The target was a DUF4085 family protein from Paenibacillus.

Target sequence: MPGEIHSRVQFHDCTVTELLTGEEAVIRFDTSGGFTNMNKLTLIAPEIIKREGEIVGSYWLYQELYRIDNGYELHVLFYGENMPELIVRCEDILAEEE

Starting nanobody, numbered sequentially along the chain: QVQLVESGGGLAKPGGSLRLSCVATGTIDIVITMGWYRQAPGKDRELVAEIPPRNITKYADSVKGRFTISRDDAKNAVYLQMSDLKSEDTAVYYCNINLARPSYYSFEFYSYWGQGTRVTVSS

Predicted starting complex, target first:
Amino acid sequence: MPGEIHSRVQFHDCTVTELLTGEEAVIRFDTSGGFTNMNKLTLIAPEIIKREGEIVGSYWLYQELYRIDNGYELHVLFYGENMPELIVRCEDILAEEE
Amino acid sequence: QVQLVESGGGLAKPGGSLRLSCVATGTIDIVITMGWYRQAPGKDRELVAEIPPRNITKYADSVKGRFTISRDDAKNAVYLQMSDLKSEDTAVYYCNINLARPSYYSFEFYSYWGQGTRVTVSS
């Protein structure tokens, strides 16, 4: 359905407070600068394609989200020292308020 | 393929005010920082003010409290309100706009500069 998955990545201007990688990738946010109360993003069965720069402490500036055969590919540009980047393939994307 | 149009310079008396404008046209992707620099005769180009996508602006010490930078992302424009002008503010003022463009598994970064607008402050 158009726009449904994009509603799960509405972190423009949210500052990253934590990035954990493992069986899931978890990103936590301070949302005071952004447009959402959702402060946790979980990427299911992640494959990290690119992780550059210091993402914790930067803020989410821009994203592109692509549907692929068995999931999604998320591309994020952050604003911070050296303009950090993250590209992750995953099976699903969950946003939640903790 | 991005063009910057600067305006608002000219002659002012000490204590006066001017408002500089810079509008970017063309293929505008992700706007990062916008700013104003100046170059006085016989001096190096120096930062006047810089405004990131949000939050903390930076100002040269010599203009703090007198100049205010702002941006309008809908118009891809950056402005410099100059107040309490002094003779040492005489310079050519250049706007600067920094962009990112998505590419295959990367982002490419570009910096664009205006041609300059002259500000002269004299009695």
């Amino acid at each position: 359905m158009p726009g449904e998955i994009h509603s799960r990545v509405q972190f423009h201007d949210c500052t990253v407070t934590e990035l954990l990688t493992g069986e899931e990738a978890v990103i936590r946010f301070d949302t005071s600068g952004g447009f959402t109360n959702m402060n946790k993003l979980t990427l299911i069965a992640p494959e990290i394609i690119k992780r550059e720069g210091e993402i914790v402490g930067s803020y989410w500036l821009y994203q592109e989200l692509y549907r692929i055969d068995n999931g999604y590919e998320l591309h994020v540009l952050f604003y911070g020292e050296n303009m950090p980047e993250l590209i992750v393939r995953c099976e699903d994307i969950l946003a939640e308020e903790e | 393929q991005v063009q910057l149009v600067e305006s608002g310079g000219g002659l002012a008396k000490p204590g006066g005010s001017l408002r500089l404008s810079c509008v970017a046209t063309g293929t505008i992707d992700i706007v990062i920082t916008m700013g104003w620099y100046r170059q006085a005769p016989g001096k190096d180009r120096e930062l006047v003010a810089e405004i990131p996508p949000r939050n903390i602006t930076k100002y040269a010490d010599s203009v703090k409290g007198r100049f205010t930078i702002s941006r309008d992302d809908a118009k891809n424009a950056v402005y410099l309100q100059m107040s309490d002008l002094k003779s040492e503010d005489t310079a050519v003022y250049y706007c600067n706009i920094n962009l990112a463009r998505p590419s295959y598994y990367s982002f490419e970064f570009y910096s664009y500069w205006g041609q300059g607008t002259r500000v002269t402050v004299s009695s």

All structures and effects on binding described here were computed, and none was tested by experiment.

## Trial 1

The variant carrying the CDR3 swaps Y104W and Y105R was predicted to bind more strongly than the starting design, and it became the reference, the design on which further swaps were made and judged. Y104 had made no steady contact, whereas the larger W104 lay against target Y66, E73 and H75. R105 kept the tyrosine's packing on target I49 and I87, lost its hydrogen bonds and H75 contact, and formed a salt bridge with E73. The added aromatic surface and charge pairing plausibly outweighed its proximity to the positive target R89.

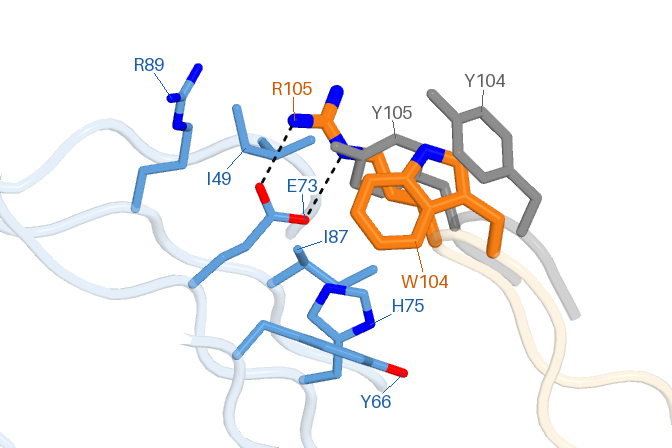
Y104W and Y105R near target Y66, E73, H75 and R89, with old side chains gray, new ones orange and target residues blue. Each close-up shows one of several predicted models, with close polar atoms joined by dashes; a bond that most other predictions lack is treated as absent in the text.

## Trial 2

A100N with F109I, both in CDR3, greatly weakened the predicted interaction. In the reference, A100 grazed target L77 and F109 rested on L77 and M83. The variant could not be placed confidently, so any explanation is tentative, but a polar amide and a smaller side chain may have suited this hydrophobic patch poorly.

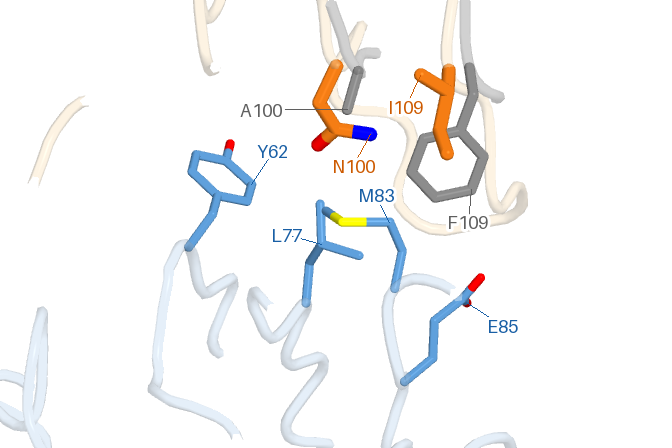
A100N and F109I laid onto the earlier pose, near target L77 and M83.

## Trial 3

The expected effect of P102F and F107H in CDR3 was weaker binding. F102 retained target Y62 but exchanged E64 for L77. H107 hydrogen-bonded to target E85 but lost the phenylalanine's contacts with Y62 and V76, suggesting that a smaller, more polar ring filled the site less well.

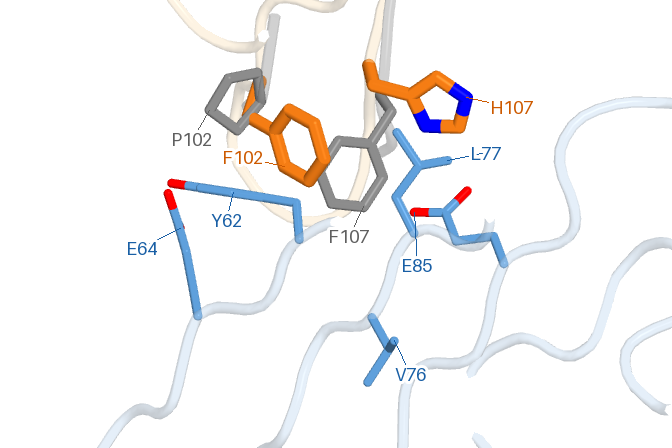
P102F and F107H near target Y62, E64, V76, L77 and E85.

## Trial 4

Combining S106P with F107H gave a severely impaired binder in the model. The pose shifted, neither new residue held a steady contact, and R105 lost its salt bridge to target E73. Proline restricts the backbone and may have displaced the CDR3 loop.

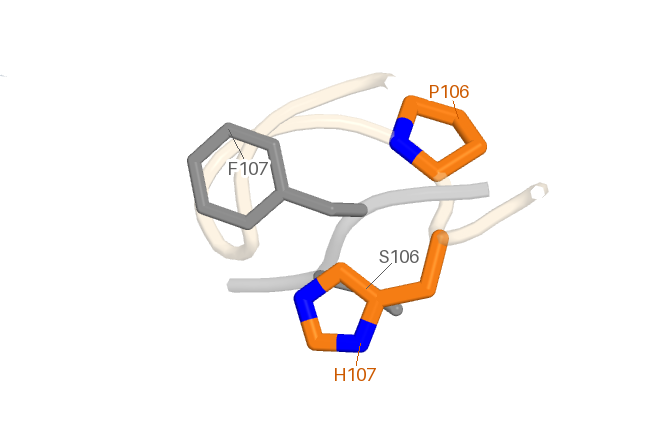
S106P and F107H, with the old binder laid onto the new pose and no target residue close enough to draw.

## Trial 5

With I30W in CDR1 and R105W in CDR3, the nanobody was predicted to bind less strongly. W30 kept target Y62 but traded L61 for E64. W105 only brushed target K50 and I87, forfeiting the E73 salt bridge, while W104 lost target H75. Extra bulk apparently did not replace the charge pair.

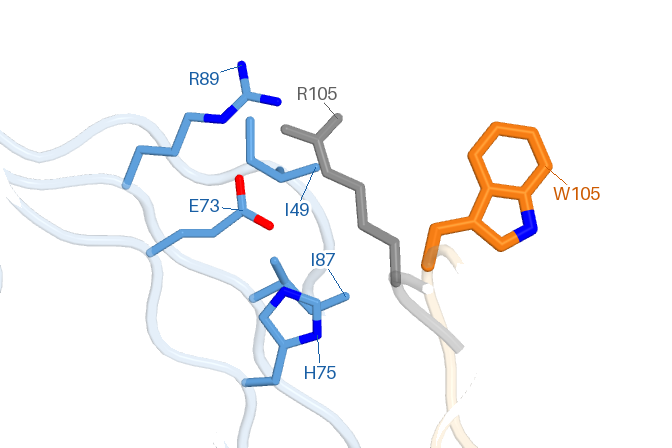
R105W near target I49, E73, H75, I87 and R89.

## Trial 6

For the variant with I32V in CDR1 and R105W, computed binding was far weaker than the reference's. V32 preserved the isoleucine's contacts with target Y79 and M83. W105 made only a backbone hydrogen bond to target K50, and W104 again lost H75. The contacts did not explain why this loss exceeded the previous one.

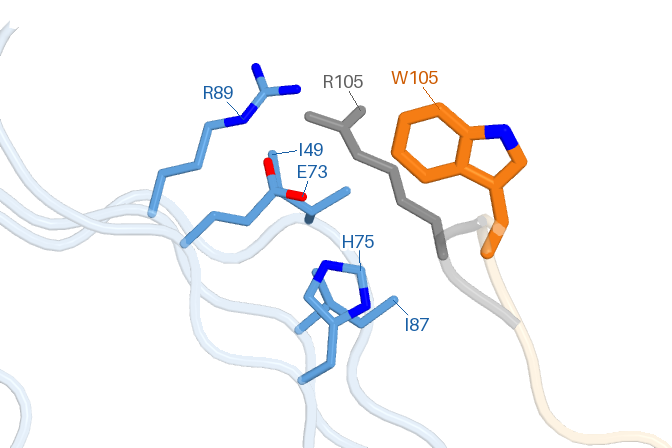
R105W beside target I49, E73, I87 and R89.

## Trial 7

I56V in CDR2, together with R105Y, weakened the modeled interaction. Neither residue at 56 touched the target steadily. The restored Y105 packed broadly and hydrogen-bonded to target K50, E73 and R89, but it took over target H75 from W104. The two rings may have competed for that surface, and tyrosine could not supply a salt bridge.

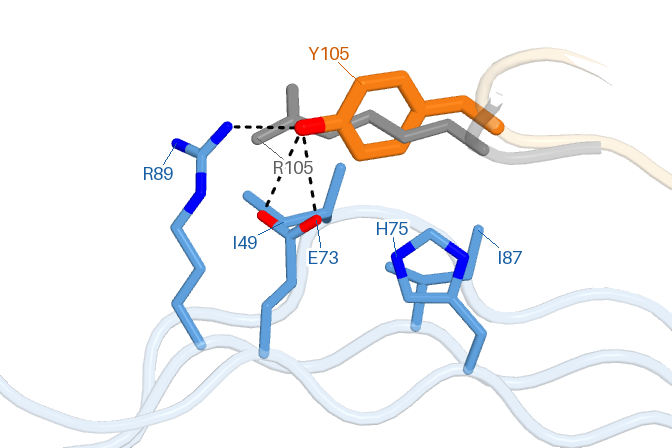
R105Y near target E73, H75 and R89.

## Trial 8

The likely effect of the CDR3 swaps A100M and F107N was a large drop in binding. M100 reached further than alanine, onto target Y62 and L77. N107 hydrogen-bonded to target E85 but abandoned Y62, V76 and L77, so the methionine seemed a poor substitute for the missing ring.

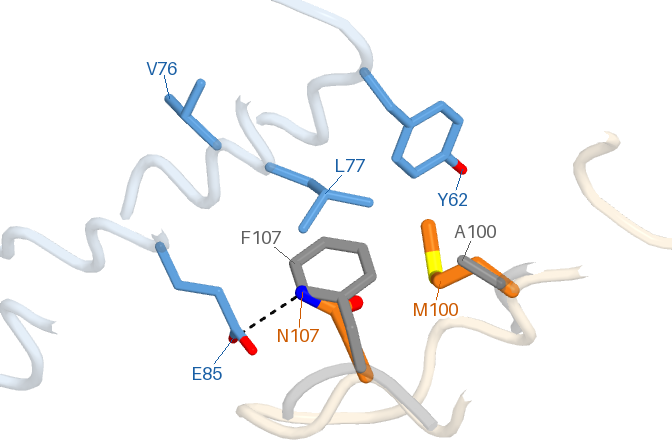
A100M and F107N near target Y62, V76, L77 and E85.

## Trial 9

P102L with S106T yielded a poorer predicted binder. L102 left target Y62 and lay on E64, Y66 and H75, while W104 lost H75, perhaps through crowding. T106 lacked even the serine's glancing contacts.

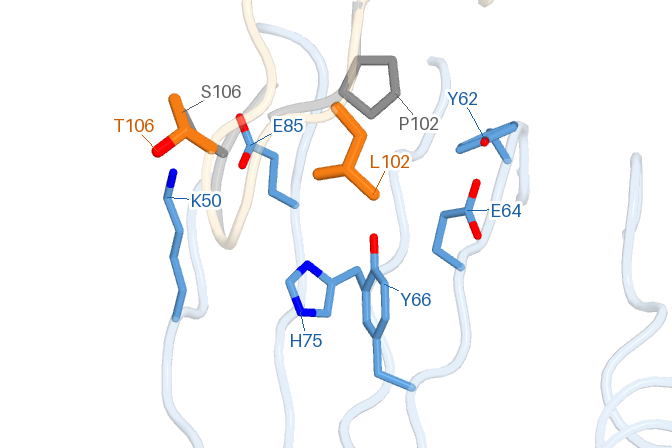
P102L and S106T near target K50, Y62, E64, Y66 and H75.

## Trial 10

Given W104P and R105L, the nanobody was expected to bind less tightly. P104 only skimmed target H75, where the indole had covered Y66, E73 and H75. The uncharged L105 made just a backbone hydrogen bond to target K50. Both features gained in the first trial were thus removed.

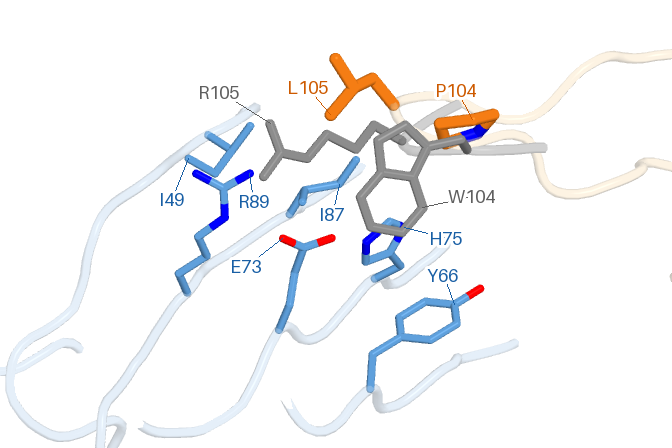
W104P and R105L near target Y66, E73, H75 and I87.

## Trial 11

The variant with P52T in CDR2 and R105G fell far below the reference in predicted binding. T52 stayed on target Y79 and added a hydrogen bond to Y59, but neighboring P53 lost Y79 and R54 lost its backbone bond to Y59. Glycine gave up the arginine's packing and salt bridge, and may also have loosened the loop.

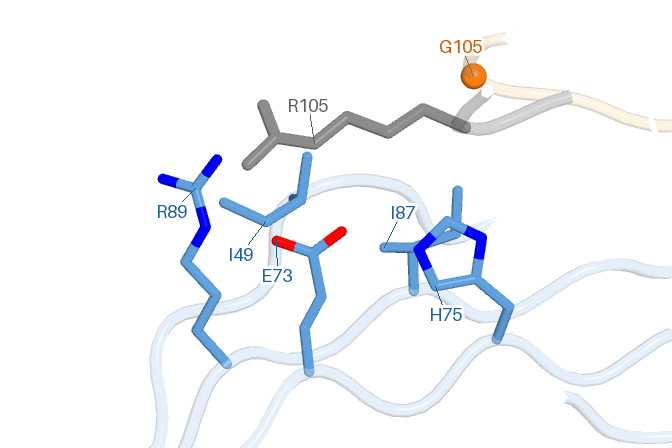
R105G near target I49, E73 and I87.

## Trial 12

W104E and F107P sharply weakened the computed interaction. No reliable pose emerged, leaving the new contacts unknown. Two well-packed aromatic rings had been removed, and a glutamate at 104 might have been repelled by target E73.

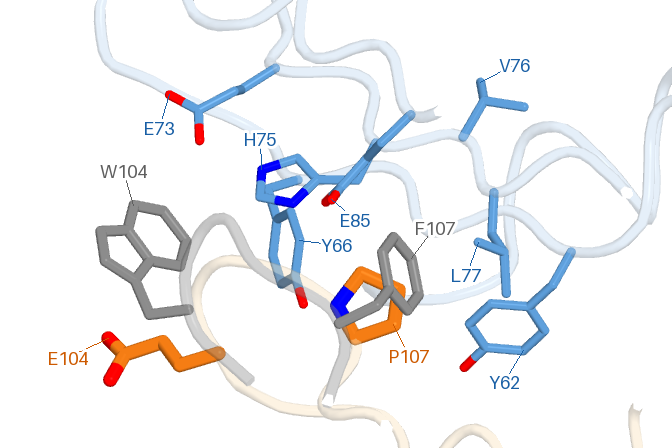
W104E and F107P near target Y62, Y66, E73, H75 and L77.

## Trial 13

The predicted effect of P52A and F107Y was stronger binding, and this variant became the reference. A52 still touched target Y79. Y107 lost target V76 but kept Y62, L77 and E85, and its hydroxyl could now hydrogen-bond to E64, plausibly adding a polar anchor to existing packing. Elsewhere, binder I56 settled on target Y59, although R54 lost hydrogen bonds to D13 and Y59.

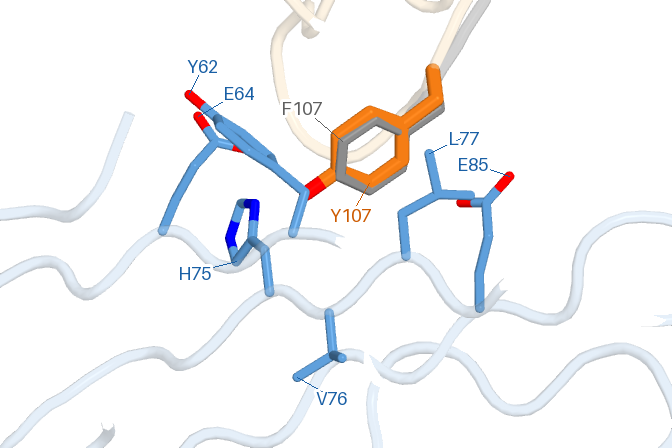
F107Y near target Y62, E64, L77 and E85.

## Trial 14

The reversions R105Y and Y107F produced an impaired binder in the model. Y105 again packed widely, but the salt bridge to target E73 vanished and W104 lost Y66, E73 and H75, consistent with competing rings. F107 regained target V76 at the cost of the E64 hydrogen bond.

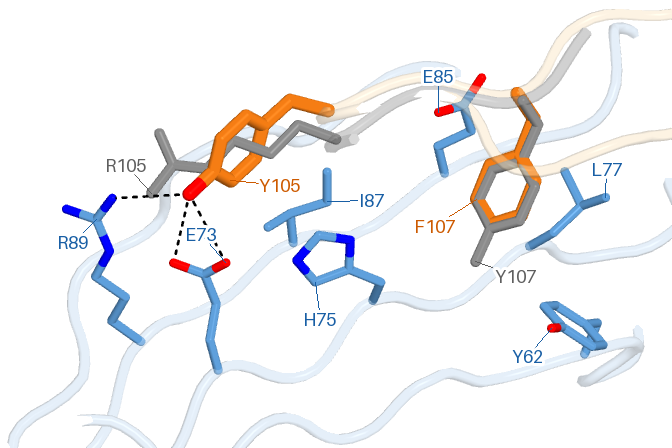
R105Y and Y107F near target Y62, E73, H75 and L77.

## Trial 15

With Y107H and F109N, the nanobody was predicted to bind far less strongly. Both original rings had rested on target L77, with Y62 and M83 also covered, and neither replacement held a steady contact. Smaller polar groups presumably could not bury this surface.

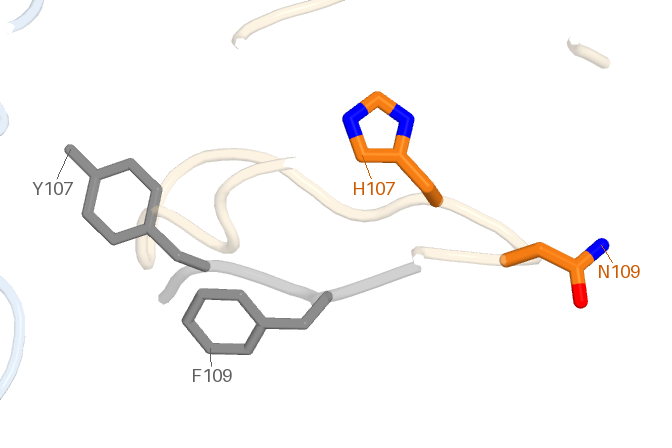
Y107H and F109N, with the old binder laid onto the new pose and no target residue near enough to show.

## Trial 16

For the W104R and Y107F variant, modeled binding was much weaker than the reference's. R104 found no steady partner, although the indole it replaced had touched the acidic target E73. F107 packed well but lost the hydrogen bond to target E64. Position 104 appeared to need a broad ring more than a positive charge.

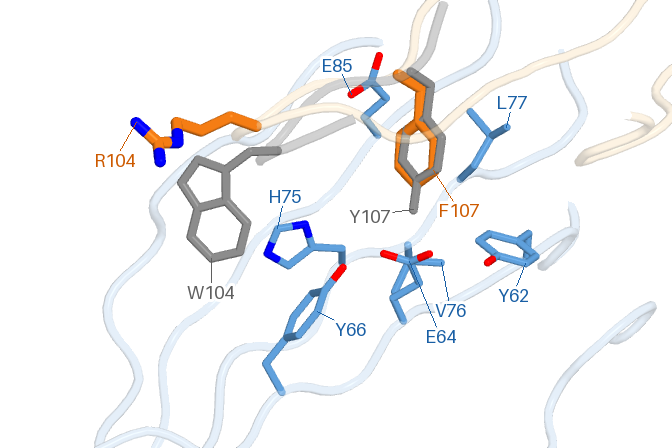
W104R and Y107F near target Y62, E64, Y66 and H75.

## Trial 17

R105L with S106D greatly weakened the predicted interaction. L105 retained target I87 and the K50 backbone bond but lost I49 and the E73 salt bridge. D106 paired with target K50, yet sat close to the like-charged E85. W104 also lost Y66, E73 and H75, so the new salt bridge probably came at too high a cost.

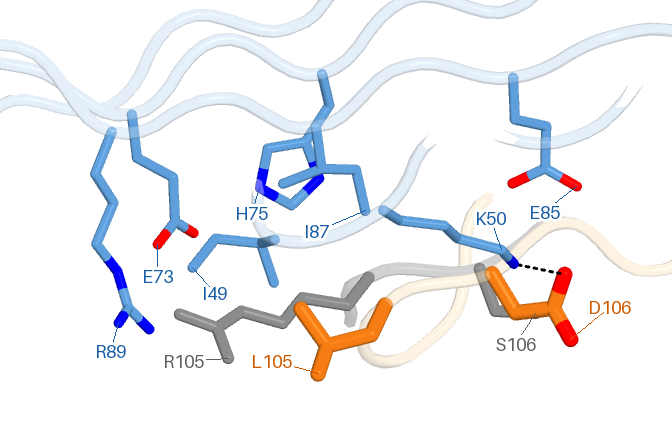
R105L and S106D near target K50, E73, E85 and I87.

## Trial 18

The expected effect of P53M in CDR2 and P102R in CDR3 was stronger binding, and both swaps were kept. The longer, flexible M53 added target D13 and Y59 to the proline's L61 and Y79. Where P102 had touched only target Y62, R102 also hydrogen-bonded to it and formed salt bridges with E4 and E64. Wider packing and complementary charge may both have contributed.

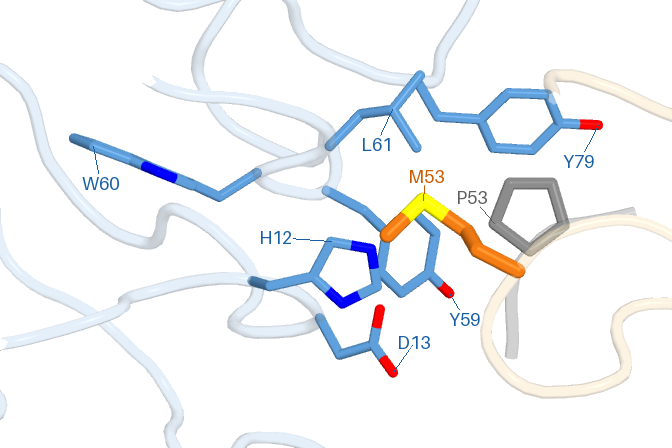
P53M near target D13, Y59, L61 and Y79.

## What the predictions favored

The design from trial 18 was the best overall, carrying P52A, P53M, P102R, Y104W, Y105R and F107Y. Its modeled interface was confident, and its predicted binding far exceeded that of the starting nanobody.

Final sequence: QVQLVESGGGLAKPGGSLRLSCVATGTIDIVITMGWYRQAPGKDRELVAEIAMRNITKYADSVKGRFTISRDDAKNAVYLQMSDLKSEDTAVYYCNINLARRSWRSYEFYSYWGQGTRVTVSS

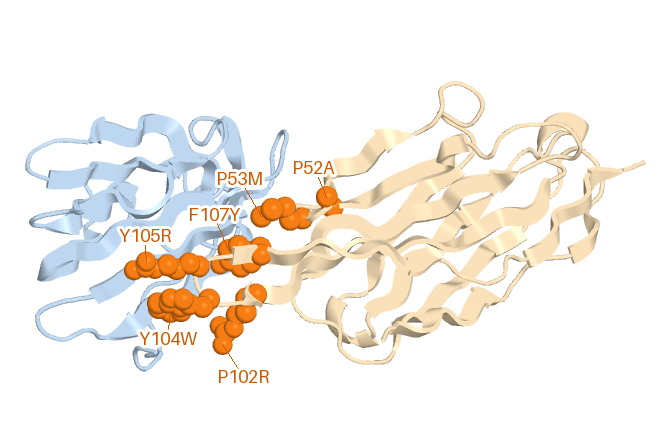
The final complex, with the target pale blue, the binder pale orange and side chains differing from the start as orange spheres.

Because swaps came in pairs, the preferences at single positions were inferred. In CDR3, the predictions favored large aromatics alongside arginines facing glutamates. W104 covered target Y66, E73 and H75, Y107 covered Y62 and L77 while hydrogen-bonding to E64, and F109 covered L77 and M83. Binder R102 paired with target E4 and E64, and R105 with E73. In CDR1 and CDR2, hydrophobic side chains at 30, 32, 52, 53 and 56 lay across target Y59, L61, Y62, Y79 and M83, while R54 hydrogen-bonded to T15.

The predictions disfavored variants that removed the rings at 104, 107 or 109, put histidine at 107, or replaced R105 with an uncharged residue, however bulky. The same held for new prolines at 104, 106 or 107 and acidic residues at 104 or 106. New polar contacts were favored where the surrounding aromatic packing was preserved.